# Reading a nanobody's interface with a manganese transport regulator

The starting design is a 113-residue nanobody set against a largely helical patch of a manganese transport regulator from Bacillota.

Target sequence: MEKKKGFYTLKGYQKGEPESMTASMEDYLEMICRLLLSEEVVRVSQLALMLHVQPSSASKMVKNLKDDGYLLSERYGYIRLTDKGKHAGDYLLFRHDILNRFLCLINQSEDELEQVEKIEHFINKETVYNIEKFLEQHEK

Starting nanobody: DVQLVESGGGLVQPGGSLRLSCAASESISSFHFMAWYRQGPGEQRELVAVITSSGRTNYADSVKGRFTISRDNAKNMVYLLMSNLRPEDTAVYYCNRLWWGPWGQGTQVTVSS

A model of the two together, with the target as the first chain:
Amino acid sequence: MEKKKGFYTLKGYQKGEPESMTASMEDYLEMICRLLLSEEVVRVSQLALMLHVQPSSASKMVKNLKDDGYLLSERYGYIRLTDKGKHAGDYLLFRHDILNRFLCLINQSEDELEQVEKIEHFINKETVYNIEKFLEQHEK
Amino acid sequence: DVQLVESGGGLVQPGGSLRLSCAASESISSFHFMAWYRQGPGEQRELVAVITSSGRTNYADSVKGRFTISRDNAKNMVYLLMSNLRPEDTAVYYCNRLWWGPWGQGTQVTVSS
Repeated sequence: MEKKKGFYTLKGYQKGEPESMTASMEDYLEMICRLLLSEEVVRVSQLALMLHVQPSSASKMVKNLKDDGYLLSERYGYIRLTDKGKHAGDYLLFRHDILNRFLCLINQSEDELEQVEKIEHFINKETVYNIEKFLEQHEK
Repeated sequence: DVQLVESGGGLVQPGGSLRLSCAASESISSFHFMAWYRQGPGEQRELVAVITSSGRTNYADSVKGRFTISRDNAKNMVYLLMSNLRPEDTAVYYCNRLWWGPWGQGTQVTVSS
């Protein structure tokens, strides 16, 4: 059988990839999208509470997301999504749902949300869509 | 933002049916989630039904078995077929992507004898 060569580190693989959102940025954007399902506006203080982070950390991340074009801020600390943010959020919520359903199927469980949170940032889009196809074939 | 125009509402008797339509100003094929929301008198807007780009659906418990969401990506349309309507279904119905954003005018559904 073939010999395995050494394997690259995560940093090695990332050298050849386009720039993308960090895992922390994805968590923030995902939380913003979830809050917007039931709220008209989202505040930075609300994000800090829900994400269990300090307000200063939430403010810094919101600024980074604004600088990258995912968010707009309005008066009084309100946060809104741009079109870019809406497209990204649409995918992130979809990925989270697909991965939870997949893990629940293979583990025969009702809820795998904690494991999804740990791994979802490292699963590329192609894999997520292939998992969706798998689920369509194996779920009733 | 994409413009979404809701239509098909009206006055209907309890037990009746209506089909709501939502016309999008641009392609919806890349949107993983499309949804119908409703807002009754004096109530907060609530999520009623969701459909994914692959056609998988999810419904609020209050409408399961009575409402059917569908989408036609080729025509840029989303539909809500409502059957066995009840007075508590009276609301303005809105089509949107899966989050709070700019809302259209909606379409009024009134269920009354």

Numbering runs sequentially along each chain, without an antibody scheme. The nanobody's CDR3 places Trp99 among the target's Cys33, Leu81, Lys86, Gly89, Asp90 and Leu93. CDR1 lies along the target helix bearing Asp90 and Phe94, and CDR2 reaches Asp97 farther along it. All structures and binding effects here are computed, not measured.

Substitutions are always in the nanobody, and each variant is compared with the incumbent, the best design so far.

## CDR2 and its neighboring loops

The first variant is Arg56→Trp + Arg97→Ile. Arg56 forms a salt bridge with the target's Asp97, close to its like-charged Arg101, while the nanobody's Arg97 leans on target Lys86. The calculation strongly disfavors the pair and cannot place it reliably. Trading two charges for hydrophobic groups may suit these polar surroundings poorly.

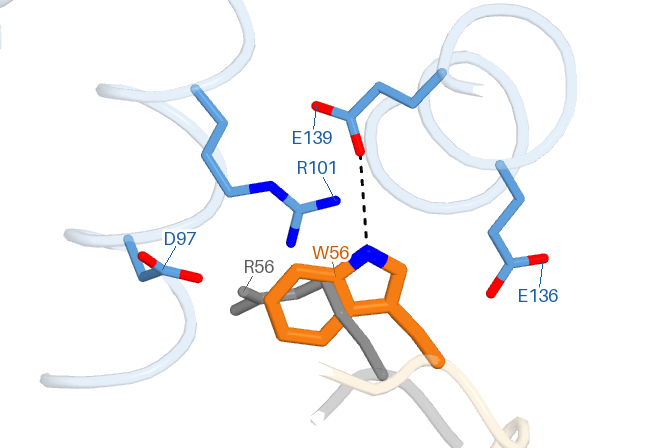
Arg56→Trp near target Asp97 and Arg101, with the old side chain gray, the new one orange and target residues blue. Here and below, any dashes link polar atoms that lie close in one sampled model; the text counts only contacts that most of the models share.

Ser54→Asp + Trp99→Arg changes a serine that only grazes the target's Glu132 and Glu136, along with the tryptophan at the center of the patch. The result is a large predicted loss, with no dependable pose. Arginine plausibly fits badly among leucines, and aspartate could repel the glutamates.

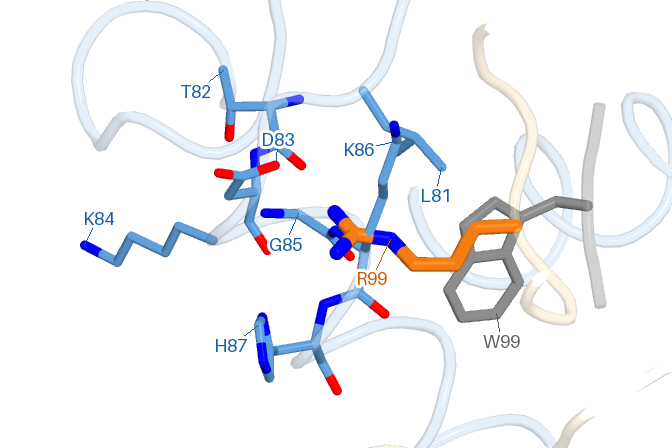
Trp99→Arg laid onto the incumbent's pose, near target Leu81 and Lys86.

Next comes His32→Tyr + Ser54→Arg. His32 touches the target's Phe94 and hydrogen-bonds to Tyr129 and, through backbone, to Asp90. By the model, this variant is less likely to bind. Its placement is uncertain, though both new residues are larger and crowding is possible.

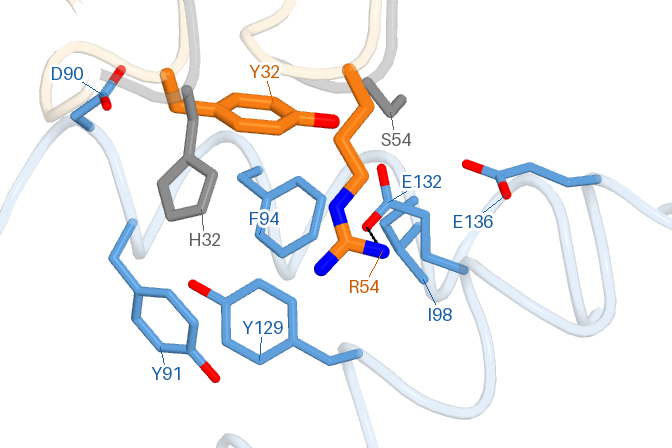
His32→Tyr and Ser54→Arg near target Asp90, Phe94, Tyr129 and Glu132.

Ser54→Asp + Arg56→Lys alters the serine near the glutamates and the arginine paired with target Asp97. It is predicted to be very damaging, and no clear pose emerges. Keeping a positive charge at 56 is not enough in this combination.

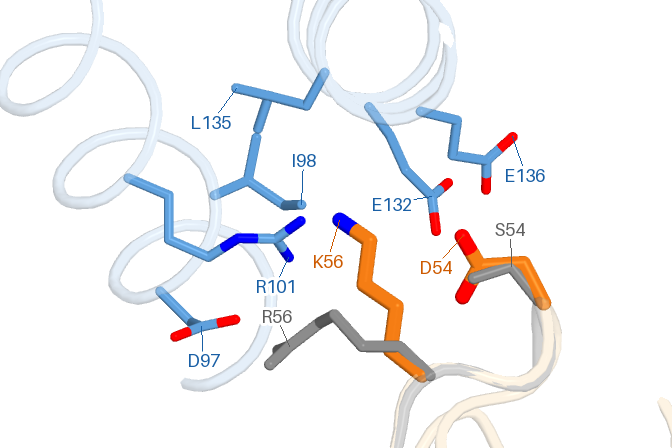
Arg56→Lys and Ser54→Asp laid onto the incumbent's pose, near target Asp97, Arg101 and Glu132.

In Ser29→Tyr + Ser54→Gly, neither original serine does much: Ser29 has no lasting target contact, and Ser54 only a marginal one. A large predicted loss follows, leaving the complex ill-defined. The contacts do not explain why.

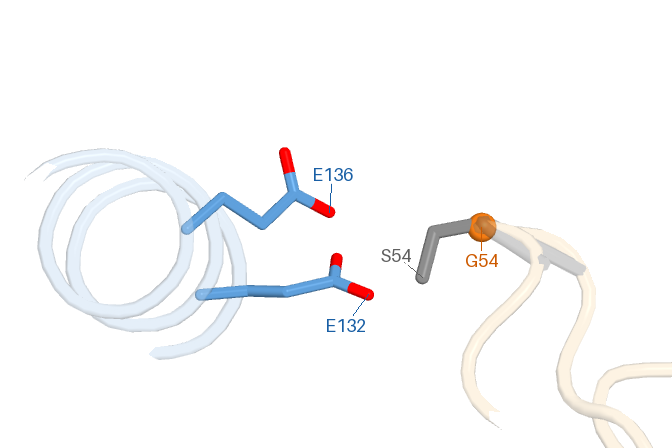
Ser54→Gly laid onto the incumbent's pose, near target Glu132 and Glu136.

## CDR1 and CDR3 around the target's leucines

Phe31→Met + Leu98→Pro replaces a ring resting on the target's His87 and a leucine touching its Leu37. The calculation strongly favors this variant, which becomes the incumbent. Met31 makes no steady contact, Pro98 stays against Leu37, and the nanobody shifts. Framework Tyr37 now hydrogen-bonds to the backbone of target Leu37, and framework Leu47 meets Leu37 and Ser38. His32 leaves target Tyr129, and Asp1 escapes its like-charge encounter with target Asp83. Proline may stiffen CDR3 in a shape that brings the framework in, although its effect is not isolated.

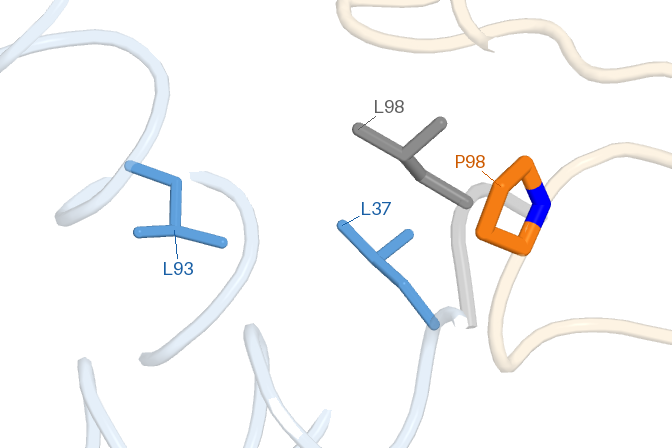
Leu98→Pro beside target Leu37 and Leu93.

In this pose, Phe33 lies against the target's Leu93, and Trp100 against its Lys86 and His87. Changing both, with Phe33→Lys + Trp100→Gln, makes binding far less likely by the model. No pose can be trusted, perhaps because two aromatic surfaces disappear and a charge arrives beside a leucine.

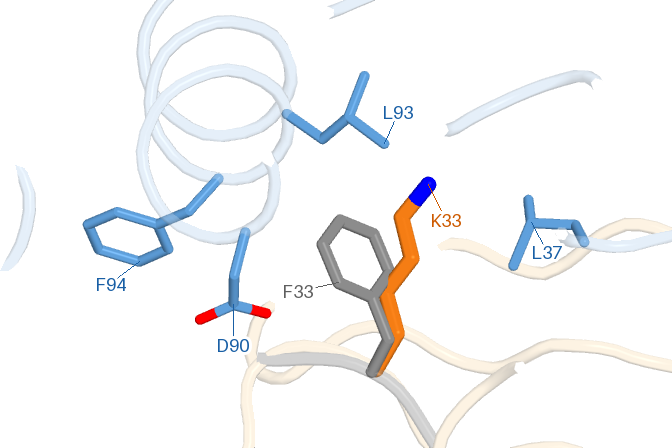
Phe33→Lys laid onto the incumbent's pose, near target Leu37 and Leu93.

Met31→Phe + Phe33→Asn restores the original residue where methionine has no stable partner and replaces the ring on target Leu93. This is a predicted gain, and both substitutions carry forward. Phe31 also lacks steady contact, while Asn33 touches target Leu37. His32 gives up its packing against Asp90 to lie against Leu93 and Asp97, hydrogen-bonding to the Leu93 backbone. The smaller residue at 33 may let its neighbor settle differently.

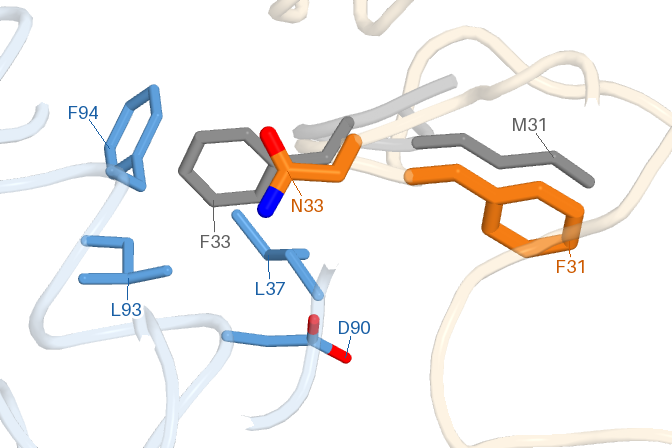
Phe33→Asn and Met31→Phe, with target Leu37, Asp90, Leu93 and Phe94.

## The polar edge at Asp97

Asn33→Gly + Ser54→Tyr removes the side chain touching target Leu37 and enlarges Ser54, which by now hydrogen-bonds to target Asp97 and rests against Arg101. The pair is heavily disfavored by the calculation, with no convincing placement. Tyrosine probably cannot put its hydroxyl where serine does, and glycine may loosen CDR1.

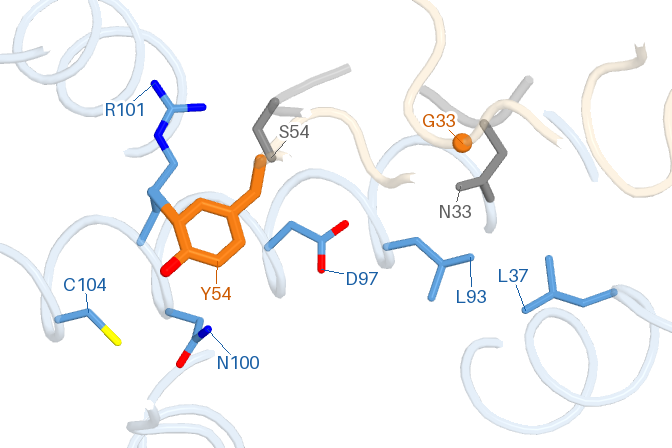
Ser54→Tyr and Asn33→Gly, with target Leu37, Leu93, Asp97 and Arg101.

Ser53→Asn + Ser54→Asp changes a serine that brushes target Phe94 and its neighbor bonded to Asp97. The predicted loss is large and the pose unresolved. A likely problem is that aspartate swaps a hydrogen-bond donor for a negative charge facing another.

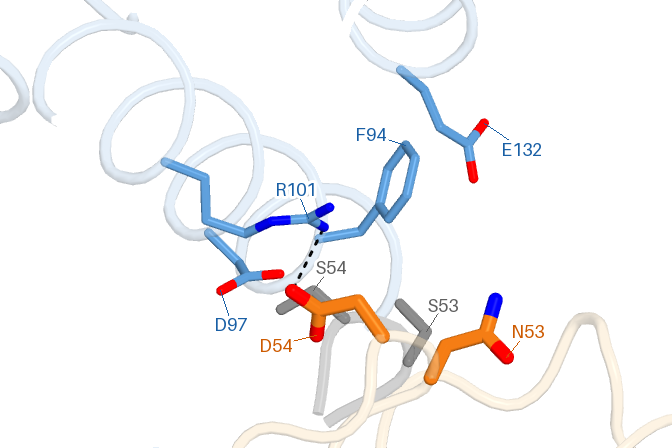
Ser54→Asp and Ser53→Asn near target Phe94, Asp97 and Arg101.

## The Trp99 pocket and CDR2

Arg56→Leu + Trp99→Phe takes on two sites. Arg56 still pairs with target Asp97. Trp99 fills a pocket extending from the target's Cys33, Leu36 and Leu37 to Leu93, with a hydrogen bond to the Cys33 backbone and a backbone bond to Lys86. The change is predicted to be severely damaging. Leu56 hardly reaches Asp97. Phe99 stays in the pocket but loses both hydrogen bonds and its contacts with Gly89, Asp90 and Leu93, and Trp100 loses a bond to target Asp90. The smaller ring, lacking an indole NH, seems to underfill the site.

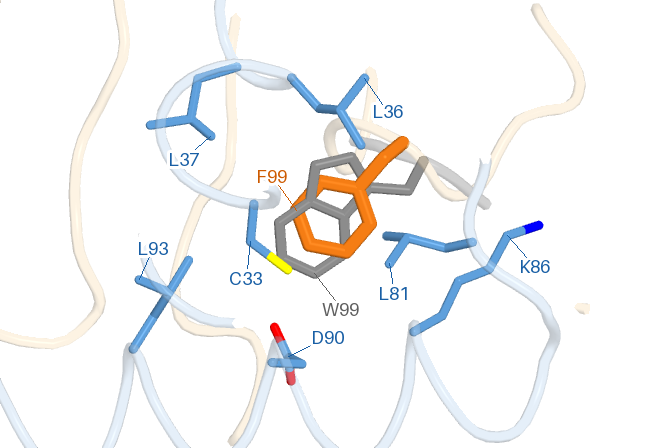
Trp99→Phe among target Cys33, Leu36, Leu37, Leu81, Lys86 and Leu93.

Ser54→Thr + Pro98→Val adds a methyl group to the serine bonded to target Asp97 and replaces the proline on target Leu37. The model finds binding much less likely and settles on no pose. Valine could relax the CDR3 shape, or threonine's branch could crowd the polar edge.

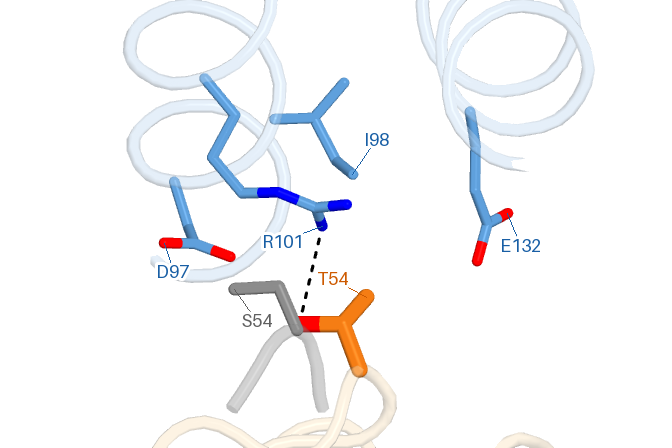
Ser54→Thr near target Asp97, Ile98 and Arg101.

With Arg56→Tyr + Trp99→Ile, the salt-bridging arginine and the pocket tryptophan are again exchanged. The calculation disfavors this by a wide margin. Tyr56 leans on target Arg101 instead of bonding to Asp97. Ile99 reaches only Cys33, Leu36, Lys86 and Asp90, while His32 slips from Leu93 and Asp97 back to Asp90. Hydrophobicity alone appears not to replace tryptophan's size and hydrogen bonding.

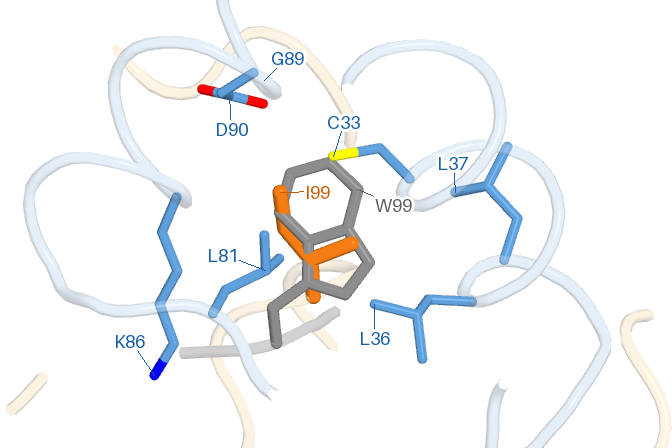
Trp99→Ile among target Cys33, Leu36, Lys86 and Asp90.

## Asp97 and the flanking contacts

Ser54→Asn + Arg56→Gln turns two partners of target Asp97 into amides. It brings a large predicted loss and no reliable structure. Both can donate hydrogen bonds, so the trouble may be geometry.

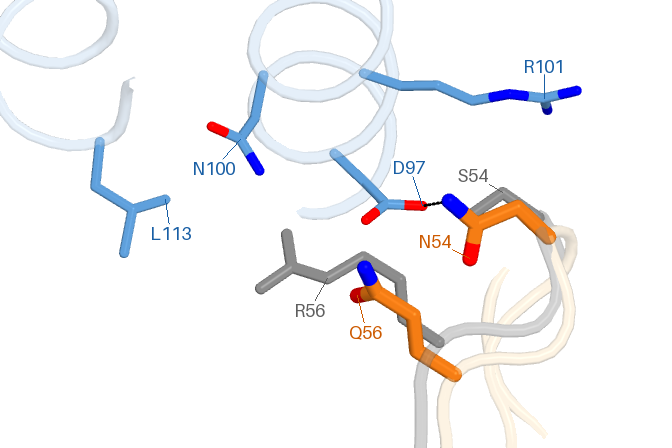
Ser54→Asn and Arg56→Gln near target Asp97, Asn100 and Arg101.

Arg56→Gln + Trp100→Glu removes the salt bridge along with a ring that covers the target's Lys86 and His87 and hydrogen-bonds to Asp90. This is predicted to be highly damaging, and the placement is again unclear. Glutamate might pair with Lys86, but it sacrifices a broad surface and could repel Asp90.

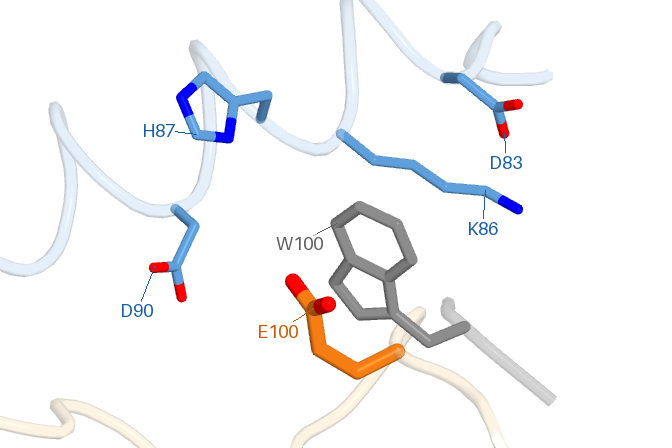
Trp100→Glu near target Asp83, Lys86, His87 and Asp90.

Asn33→Phe + Arg56→Asn changes the asparagine touching target Leu37 and the arginine bridging to Asp97. The combination is predicted to be advantageous and becomes the incumbent. Phe33 spans both Leu37 and Leu93, and Asn56 hydrogen-bonds to Asp97, so the salt bridge is dispensable here. A neutral donor may suit an aspartate with Arg101 close by, or the added packing may account for the gain.

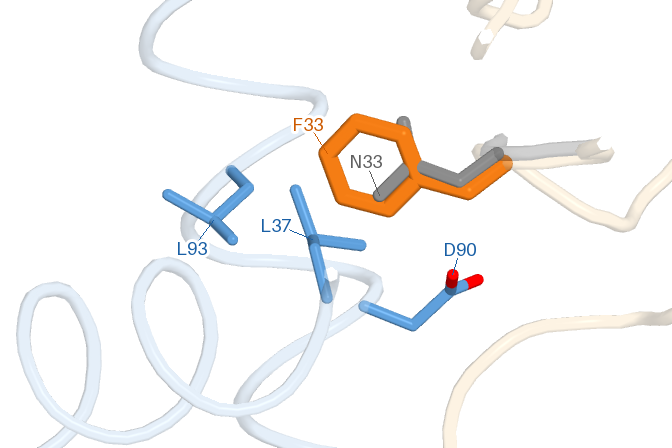
Asn33→Phe beside target Leu37, Asp90 and Leu93.

## What the target asks of a binder

That incumbent is the best design overall, strongly favored over the start and with a confidently modelled interface. Positions 31 and 33 have returned to phenylalanine, leaving Leu98→Pro and Arg56→Asn as the only net changes.

Final nanobody: DVQLVESGGGLVQPGGSLRLSCAASESISSFHFMAWYRQGPGEQRELVAVITSSGNTNYADSVKGRFTISRDNAKNMVYLLMSNLRPEDTAVYYCNRPWWGPWGQGTQVTVSS

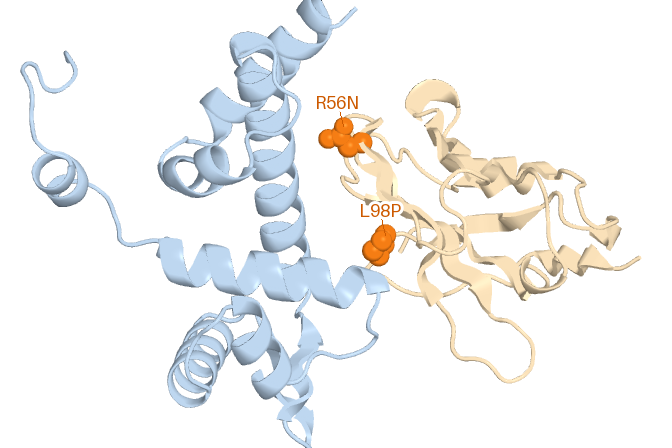
The final complex, with the target pale blue, the nanobody pale orange and side chains that differ from the start as orange spheres.

Because every variant pairs two substitutions, preferences at single positions are inferences. The predictions favor tryptophan at 99, filling the pocket and bonding to the target's Cys33 backbone. Around target Leu37 they favor Pro98, supported by framework Tyr37 and Leu47. Phe33 extends that packing to Leu93, although asparagine also serves there. Trp100 covers the target's Lys86, His87 and Asp90, and the nanobody's Arg97 forms a salt bridge with Asp90.

At target Asp97, the predictions favor compact, neutral hydrogen-bond donors: Thr52, Ser54 and Asn56, with His32 lying alongside and against Leu93 and Phe94. They argue against shrinking or charging either tryptophan, putting hydrophobic residues at 56, or replacing Ser54, since every variant that changes that serine is disfavored.